Q: The target is the 8-oxo-dGTP pyrophosphatase MutT from Nocardioides: MTVAFALVPASYVYLLREGGTGTEVLLQQRGPVPYMPGHWAAAAAGHVEPGETAYDAARREALEELGITDVALDFAFTMQRSQFGPAIEERVDWFFTARSWLGEPRVVEPEKAARLGWYALDALPEPMVPHEAYALAHLGSGVGYLTFGWGAPPHGGGPGRSIGAGSTARPQGGNP

The starting minibinder is: SDYDEEQFESDENFEEVMKFLRSQLKESGLKHAEIIEKLLALMRKYHKEGNYKALMALMLKAWSILRQ

Backbone model:
């Protein structure tokens, strides 16, 4: 008898605004956490918990991490990730954008996040969490499904393969 | 809650955190350098001993000082 394969779901929220030179995204610099310290990432993101949809998790994380409510989510795409390592690192990521909300985004957990910043989509800060740089490059493309890290070397999370219609990539586990 | 002292078993994760904290000390203009360097040395000691709970507490203290 085999145990069913499972993926760890997570939701990501890219808050967007129109600036003088184009669309900007709100990003957070990760603090001194074990995974990718100092890298820039979505201002709110986290695992989907039992009993939640990906939308529910996105709204909850926006409140918990930024202190905002009534976030008007637009679904962008899913991304199936694998990392070399244990099954907990097999992921499905749900990406959302939002252009309206109530409240002012702030760092609610300063022990885990260093700062927030608004950046143009064509001038992202360095270093970015690699799969999120890839996700941000596909905002507005019309794609609904991406893969990242399939067949890539460990820690080589640079620009992932573009997935065209009918393309299949096999997940390969590994520890980062 | 689910984070993450056990992830300090990885030498790579530990060294990335040390690198981040040192970069923040440098960006501060070495404000509080004496106390920060002492905290980093204790973090390395506890990492070697496998005391990841104490390591994380020292990391948070160093970060609290650097954020000011």
């Amino acid at each position: 008898m085999t145990v069913a394969f499972a993926l760890v779901p997570a939701s990501y929220v890219y808050l967007l605004r129109e600036g003088g030179t184009g669309t900007e995204v709100l990003l957070q610099q990760r603090g001194p956490v074990p995974y990718m310290p100092g890298h820039w990432a979505a201002a709110a993101a986290g695992h989907v918990e039992p009993g939640e949809t990906a939308y529910d998790a996105a709204r909850r994380e926006a409140l918990e991490e930024l202190g905002i409510t009534d976030v008007a989510l637009d679904f962008a795409f899913t991304m199936q990730r694998s990392q070399f390592g244990p099954a907990i690192e097999e992921r499905v990521d749900w990406f959302f954008t939002a252009r309206s909300w109530l409240g002012e985004p702030r760092v609610v957990e300063p022990e885990k996040a260093a700062r927030l910043g608004w950046y143009a989509l064509d001038a992202l800060p360095e270093p970015m969490v690699p799969h999120e740089a890839y996700a941000l490059a596909h905002l507005g493309s019309g794609v609904g499904y991406l893969t990242f890290g399939w067949g890539a070397p460990p820690h080589g999370g640079g620009p992932g393969r573009s997935i065209g219609a009918g393309s299949t990539a096999r997940p390969q586990g590994g520890n980062p | 809650s689910d984070y993450d002292e056990e992830q300090f078993e990885s030498d790579e994760n530990f060294e990335e955190v040390m690198k981040f904290l040192r970069s923040q000390l440098k960006e501060s203009g070495l404000k509080h350098a004496e106390i920060i360097e002492k905290l980093l040395a204790l973090m390395r000691k506890y990492h070697k001993e496998g005391n990841y709970k104490a390591l994380m507490a020292l990391m948070l203290k160093a970060w609290s000082i650097l954020r000011q």

A: All structures and shifts in binding here are computed from each variant's predicted interface, not measured.

Q: The first variant puts leucine in place of the binder's Phe8 and Phe20, asparagine in place of Leu21 and isoleucine in place of Leu60. On the target, Phe8 touches Pro34, Phe20 covers Gly31, Pro32, Pro37 and Gly38, Leu21 meets Pro32, and Leu60 grazes Glu111. Would this disrupt binding?

A: Yes, predicted binding is severely disrupted, and the starting design remains the incumbent. No reliable bound arrangement emerges. Removing rings and adding polarity probably spoils the cover over the target's prolines, though no single change can be blamed.

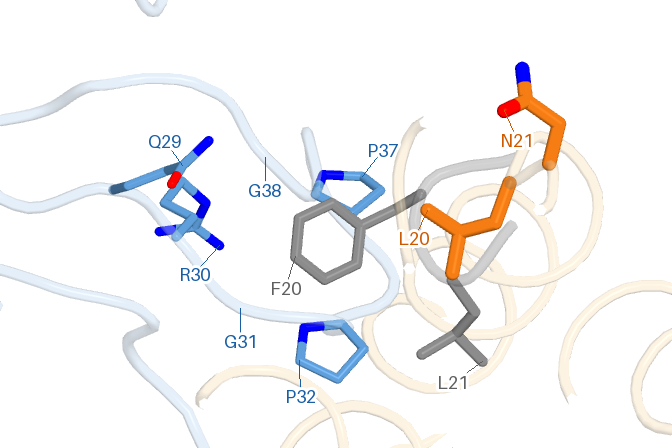
Leucine in place of Phe20 and asparagine in place of Leu21, overlaid on the earlier pose near target Pro32 and Pro37, with old side chains gray, new ones orange and target residues blue. The close-ups each come from a single predicted structure, whose polar contacts are dashed; only those that persist from model to model count as bonds in the text.

Q: Binder Val17 rests on target Pro32 and Pro37, and Arg67 on target Pro110. How does a variant fare with phenylalanine in place of Val17 and glutamine in place of Arg67?

A: It is predicted to fare far worse, with no dependable placement. The ring may be too bulky for valine's space, but the two effects are not separated.

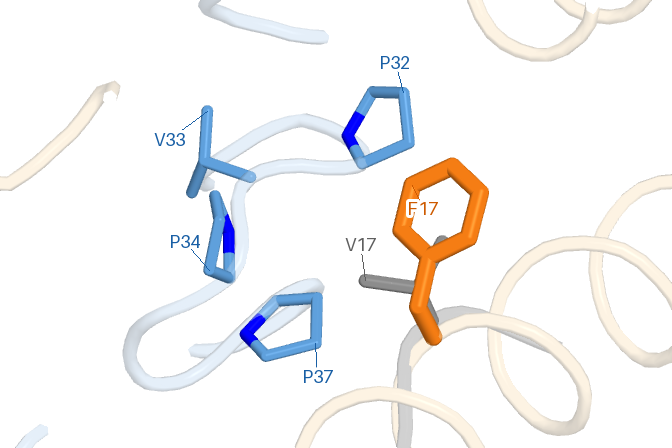
Phenylalanine in place of Val17, overlaid on the earlier pose beside target Pro32, Pro34 and Pro37.

Q: Would glycine in place of Leu30, a binder loop residue without lasting target contact, tighten or loosen the grip?

A: Neither, the prediction suggests, so the incumbent stays. Glycine does not engage the target either, which probably explains the indifference.

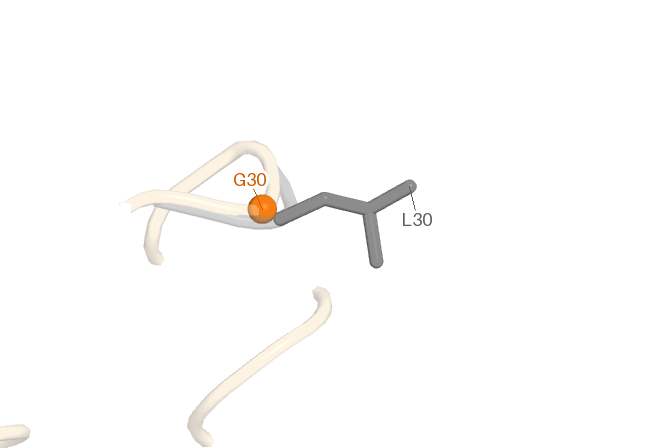
Glycine in place of Leu30, with no target residue near enough to draw.

Q: Take tyrosine in place of both Asp4 and Glu16, lysine in place of Glu5 and arginine in place of Leu60. Glu16 lies against target Pro37, Asp4 and Leu60 only brush target Pro34 and Glu111 respectively, and Glu5 has no steady partner. Would this variant lose grip?

A: Yes, its modelled grip loosens greatly, and its position becomes uncertain. No contacts are available to explain which change is responsible.

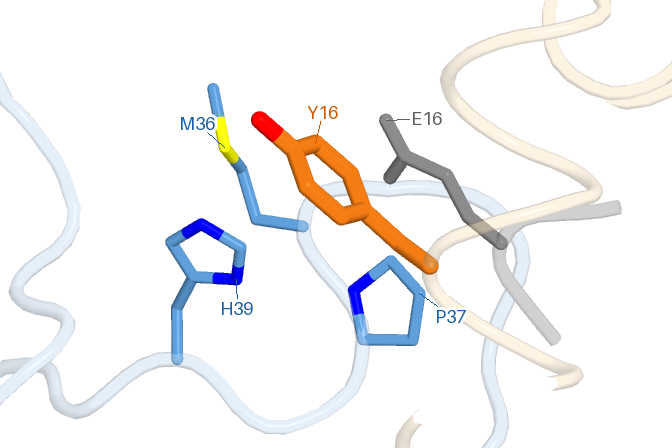
Tyrosine in place of Glu16, near target Met36, Pro37 and His39.

Q: Gln7, in the binder's first helix, leans on target Pro34. Is leucine in place of Gln7 positive, negative or null for affinity?

A: Positive, by prediction, and this variant becomes the incumbent. Leu7 keeps target Pro34 and also reaches target Ile88, although binder Tyr3 leaves Pro34. A hydrocarbon side chain plausibly suits these nonpolar neighbors better than an amide.

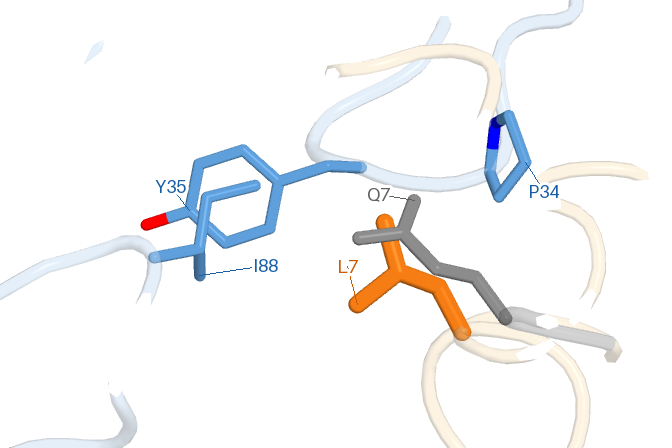
Leucine in place of Gln7, beside target Pro34, Tyr35 and Ile88.

Q: In which direction do glutamate in place of Arg22 and phenylalanine in place of Arg67 push binding? Arg22 has no regular target contact, while Arg67 lies on target Pro110.

A: Sharply downward, as computed. Phe67 still meets Pro110 and Glu22 finds no partner, but binder Gln24 loses a hydrogen bond to target Arg115, which may contribute.

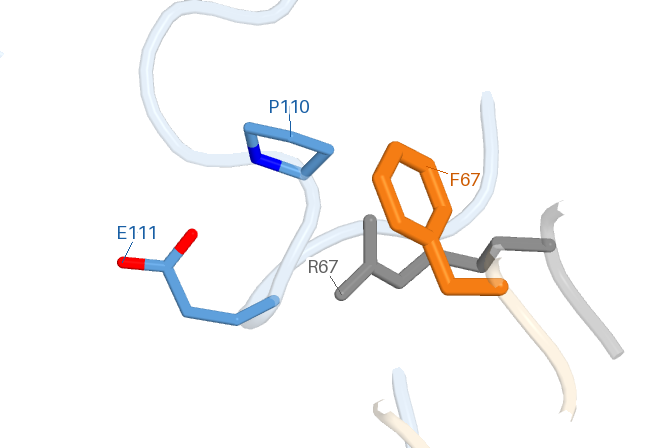
Phenylalanine in place of Arg67, near target Pro110 and Glu111.

Q: Would phenylalanine in place of Arg67 alone, at that same contact with target Pro110, disrupt binding?

A: Yes, predicted binding falls, though less steeply. The ring only skims Pro110, so it seems a poor substitute for a flexible polar chain. The milder loss suggests that Glu22 adds to the damage in the paired variant.

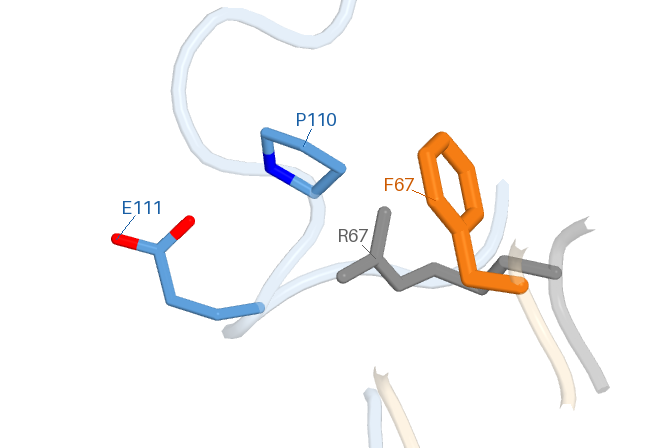
Phenylalanine in place of Arg67 as a lone change, beside target Pro110 and Glu111.

Q: Consider aspartate in place of Ser10, glutamate in place of Gln24, arginine in place of Leu60 and glutamine in place of Arg67. Ser10 is in a loop without steady target contact, Gln24 hydrogen-bonds to target Arg115, Leu60 grazes target Glu111, and Arg67 touches target Pro110. How does this variant fare?

A: It fares better in the prediction, and all four changes join Leu7 in the incumbent. Glu24 forms a salt bridge with target Arg115, and Gln67 both rests on target Pro110 and hydrogen-bonds to its backbone. Asp10 and Arg60 have no steady target partners. The new polar pairings are plausible causes, though neither is isolated. Arg60 and Gln67 also appear in earlier losing variants, so a poor combination need not condemn each member.

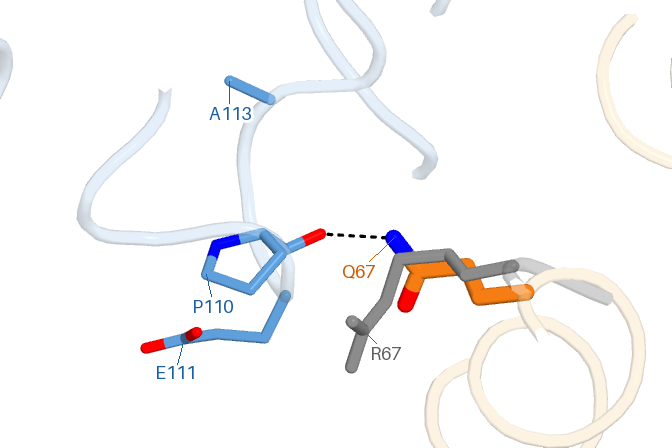
Glutamine in place of Arg67, beside target Pro110, Glu111 and Ala113.

Q: Binder Trp63 nestles against target Pro32, Glu111 and Ala114 and hydrogen-bonds to the Pro110 backbone, while Glu16 touches target Pro37. Would methionine in place of Glu16 with isoleucine in place of Trp63 tighten or loosen the grip?

A: It is expected to loosen it greatly, and no convincing complex forms. Losing the well-connected tryptophan is the likelier cause, but Met16 could contribute.

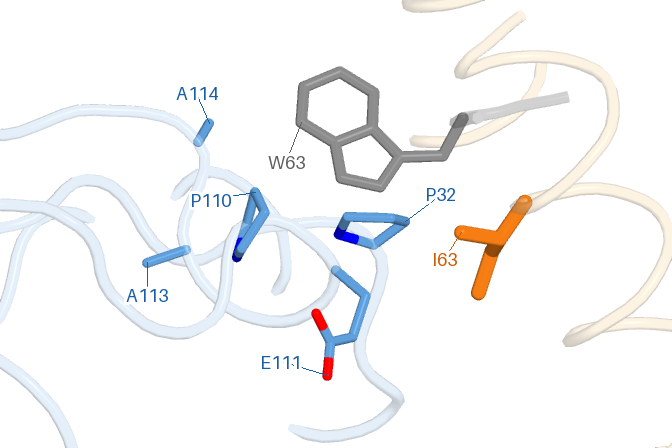
Isoleucine in place of Trp63, among target Pro32, Pro110, Glu111 and Ala114.

Q: With only leucine in place of Trp63, at that same site, would the binder lose grip?

A: Yes, its predicted grip loosens drastically, again without a trustworthy placement. Being nonpolar is apparently not enough here: leucine has neither the broad indole ring that spans two target loops nor its hydrogen-bond donor.

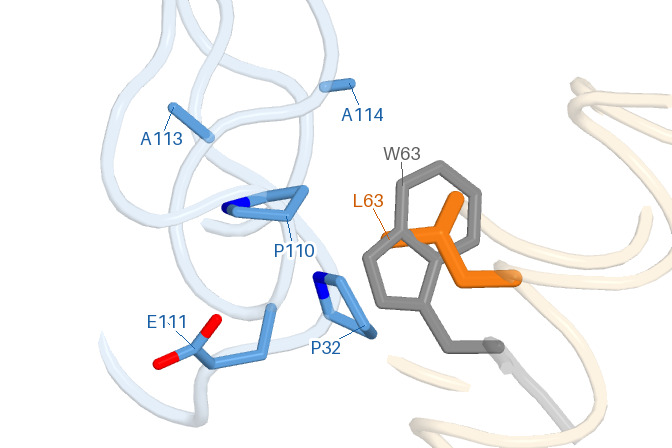
Leucine in place of Trp63, among target Pro32, Pro110, Glu111 and Ala114.

Q: In the incumbent, Asp4 sits on target Pro34 and Glu24 pairs with target Arg115. How would you rate tyrosine in place of Asp4 plus methionine in place of Glu24?

A: Most likely negative for predicted affinity. Tyr4 covers target Val33 and Pro34, and binder Phe20 gains target Pro37, but Met24 hardly reaches Arg115 and binder Met56 loses its contact with Pro34. The missing salt bridge may outweigh the added packing, although neither change is tested alone.

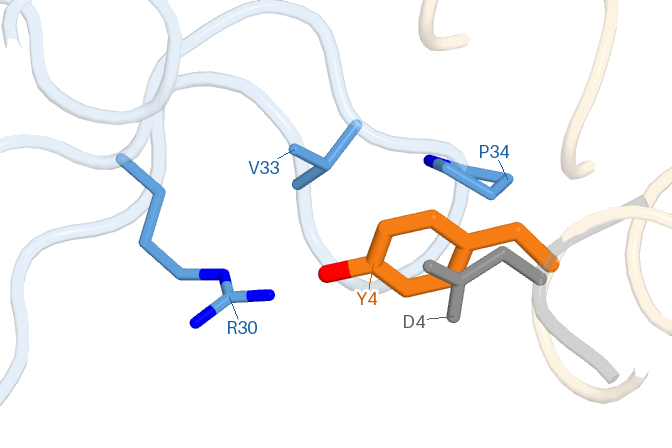
Tyrosine in place of Asp4, near target Arg30, Val33 and Pro34.

Q: Asn13, in the binder's second helix, lightly brushes target Pro34 and Pro37. In which direction does phenylalanine in place of Asn13 push binding?

A: Downward, as modelled. Phe13 lies against target Arg161 instead, binder Asp2 gains a salt bridge with target Arg30, and binder Tyr3 meets target Lys112. These gains do not explain the decline.

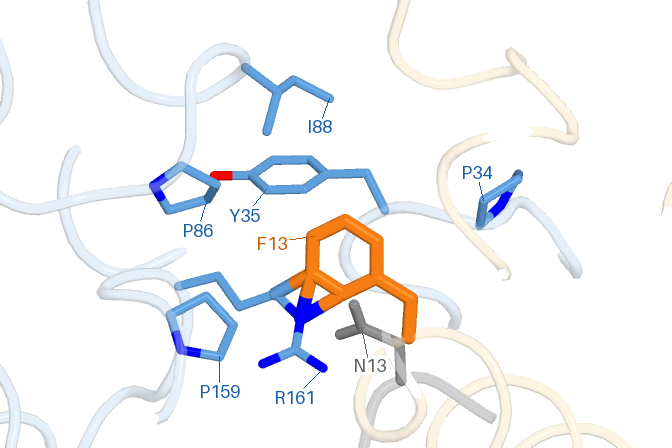
Phenylalanine in place of Asn13, with target Pro34, Tyr35, Ile88 and Arg161.

Q: Binder Phe20 now covers target Gly31, Pro32 and Gly38. Would leucine in place of Phe20, by itself, disrupt binding?

A: Yes, computed binding drops heavily. Leu20 touches the same residues, while binder Met56 loses target Pro34. Glycines leave the backbone exposed, and a flat ring probably covers it more closely than a branched chain can.

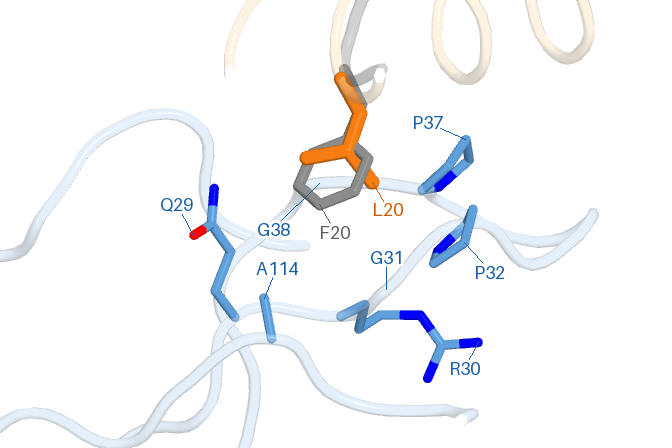
Leucine in place of Phe20, by target Gly31, Pro32 and Gly38.

Q: In the binder's fourth helix, Met59 touches target Pro32 and Arg60 has no lasting partner. How does a variant fare with isoleucine in place of Met59 and lysine in place of Arg60?

A: It is predicted to fare better and becomes the incumbent. Ile59 keeps target Pro32, and Lys60 forms a salt bridge with target Glu111. Binder Asn13 and Val17 settle onto target Pro34 and Pro32 respectively, while Leu7, Met56 and Gln67 give up packing against target Tyr35, Pro34 and Pro110. Both the charge pair and a closer fit around Pro32 may help.

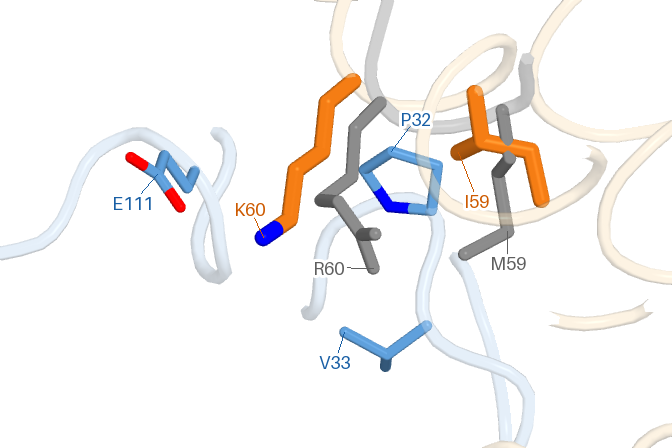
Isoleucine in place of Met59 and lysine in place of Arg60, near target Pro32, Val33 and Glu111.

Q: Would methionine back in place of Ile59, against target Pro32, tighten or loosen the grip if Lys60 stays?

A: Loosen it, according to the prediction, so isoleucine matters in its own right. Met59 still touches Pro32 and binder Leu7 regains target Tyr35, but binder Val17 loses Pro32. The compact isoleucine may let both helices close around that proline.

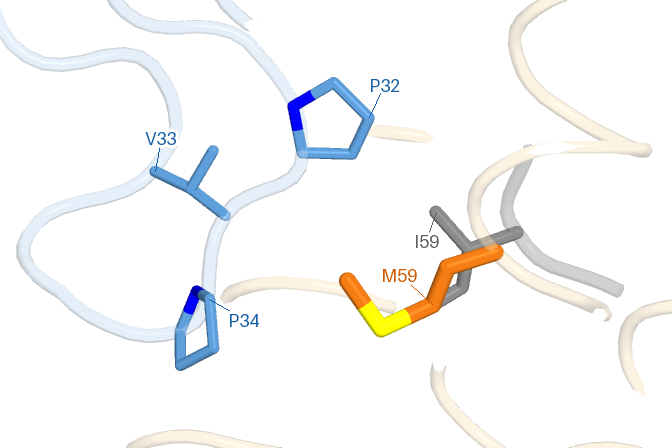
Methionine in place of Ile59, beside target Pro32, Val33 and Pro34.

Q: Binder Leu7 rests on target Pro34. With phenylalanine in place of Leu7, would the variant lose grip?

A: Yes, its expected grip loosens a great deal. Phe7 contacts target Pro34 and Tyr35, and binder Gln67 regains packing on target Pro110, but binder Asn13 loses Pro34. Since leucine outdoes both glutamine and phenylalanine, the site seems to favor a nonpolar chain of moderate size.

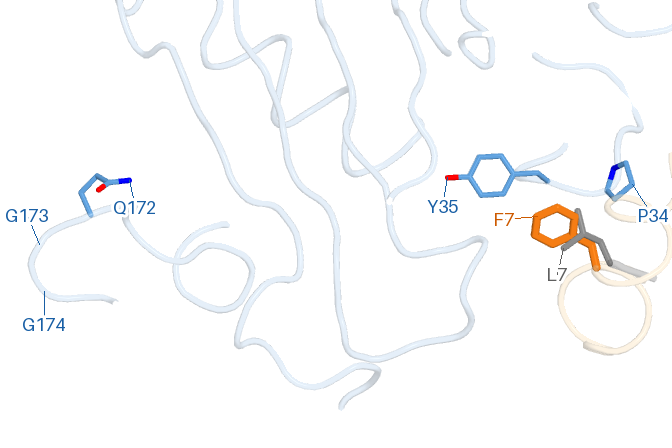
Phenylalanine in place of Leu7, near target Pro34, Tyr35 and Gln172.

Q: How would you rate glutamate in place of Asn13, leucine in place of Glu16, tyrosine in place of Phe20 and alanine in place of Ile59? On the target, Asn13 touches Pro34, Glu16 meets Pro37, Phe20 covers Gly31, Pro32 and Gly38, and Ile59 abuts Pro32.

A: Negative for predicted affinity, and the binder shifts. Glu13 meets target Tyr35 and hydrogen-bonds to the target's Met36 backbone, Leu16 keeps target Pro37, Tyr20 trades target Gly31 for Pro37 and Pro127, and Ala59 merely grazes target Val33. Binder Val17 slides from target Pro32 to Pro34. A looser enclosure of Pro32 could be the cost, but the changes cannot be disentangled.

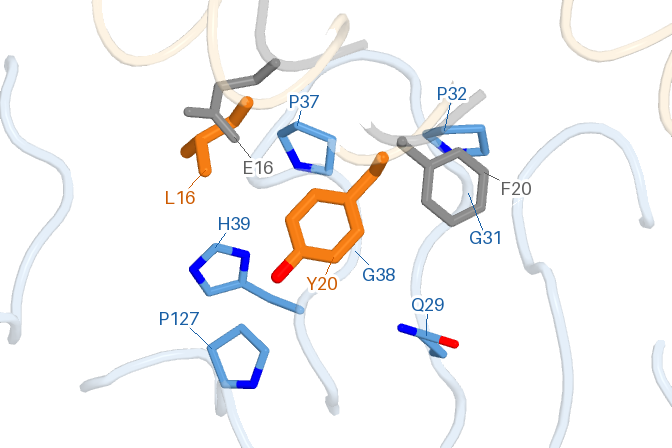
Tyrosine in place of Phe20 and leucine in place of Glu16, near target Pro32, Pro37, Gly38 and Pro127.

Q: Which design comes out best overall?

A: The incumbent carrying Leu7, Asp10, Glu24, Ile59, Lys60 and Gln67, which has a confidently modelled interface and is predicted to bind far better than the start. Its sequence is: SDYDEELFEDDENFEEVMKFLRSELKESGLKHAEIIEKLLALMRKYHKEGNYKALMALIKKAWSILQQ

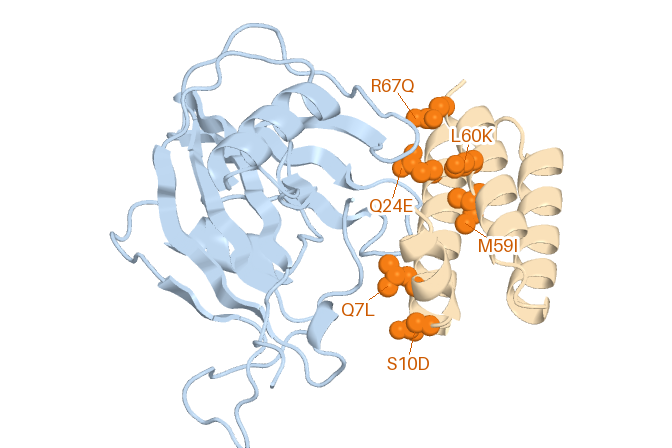
The whole final complex, with the target pale blue, the binder pale orange and side chains that differ from the start as orange spheres.

Q: What does this target want from a binder?

A: The predictions favor a close, mostly nonpolar fit around the target's proline-rich loop. Binder Val17, Phe20, Leu21, Ile59 and Trp63 surround target Pro32; Asp4, Leu7, Phe8 and Asn13 meet target Pro34; and Glu16 and Val17 cover target Pro37. Single changes give the clearest preferences: a medium aliphatic chain at binder position 7, an aromatic ring at 20, a compact branched chain at 59 and tryptophan at 63.

Around that core they favor polar partners, though this evidence comes mostly from combined changes: Glu24 for target Arg115, Lys60 for target Glu111, and Gln67 for the backbone of target Pro110. They argue against shrinking the binder's rings at 20 or 63 to leucine, and against phenylalanine at 7, 13 or 67, even where it brings new contacts.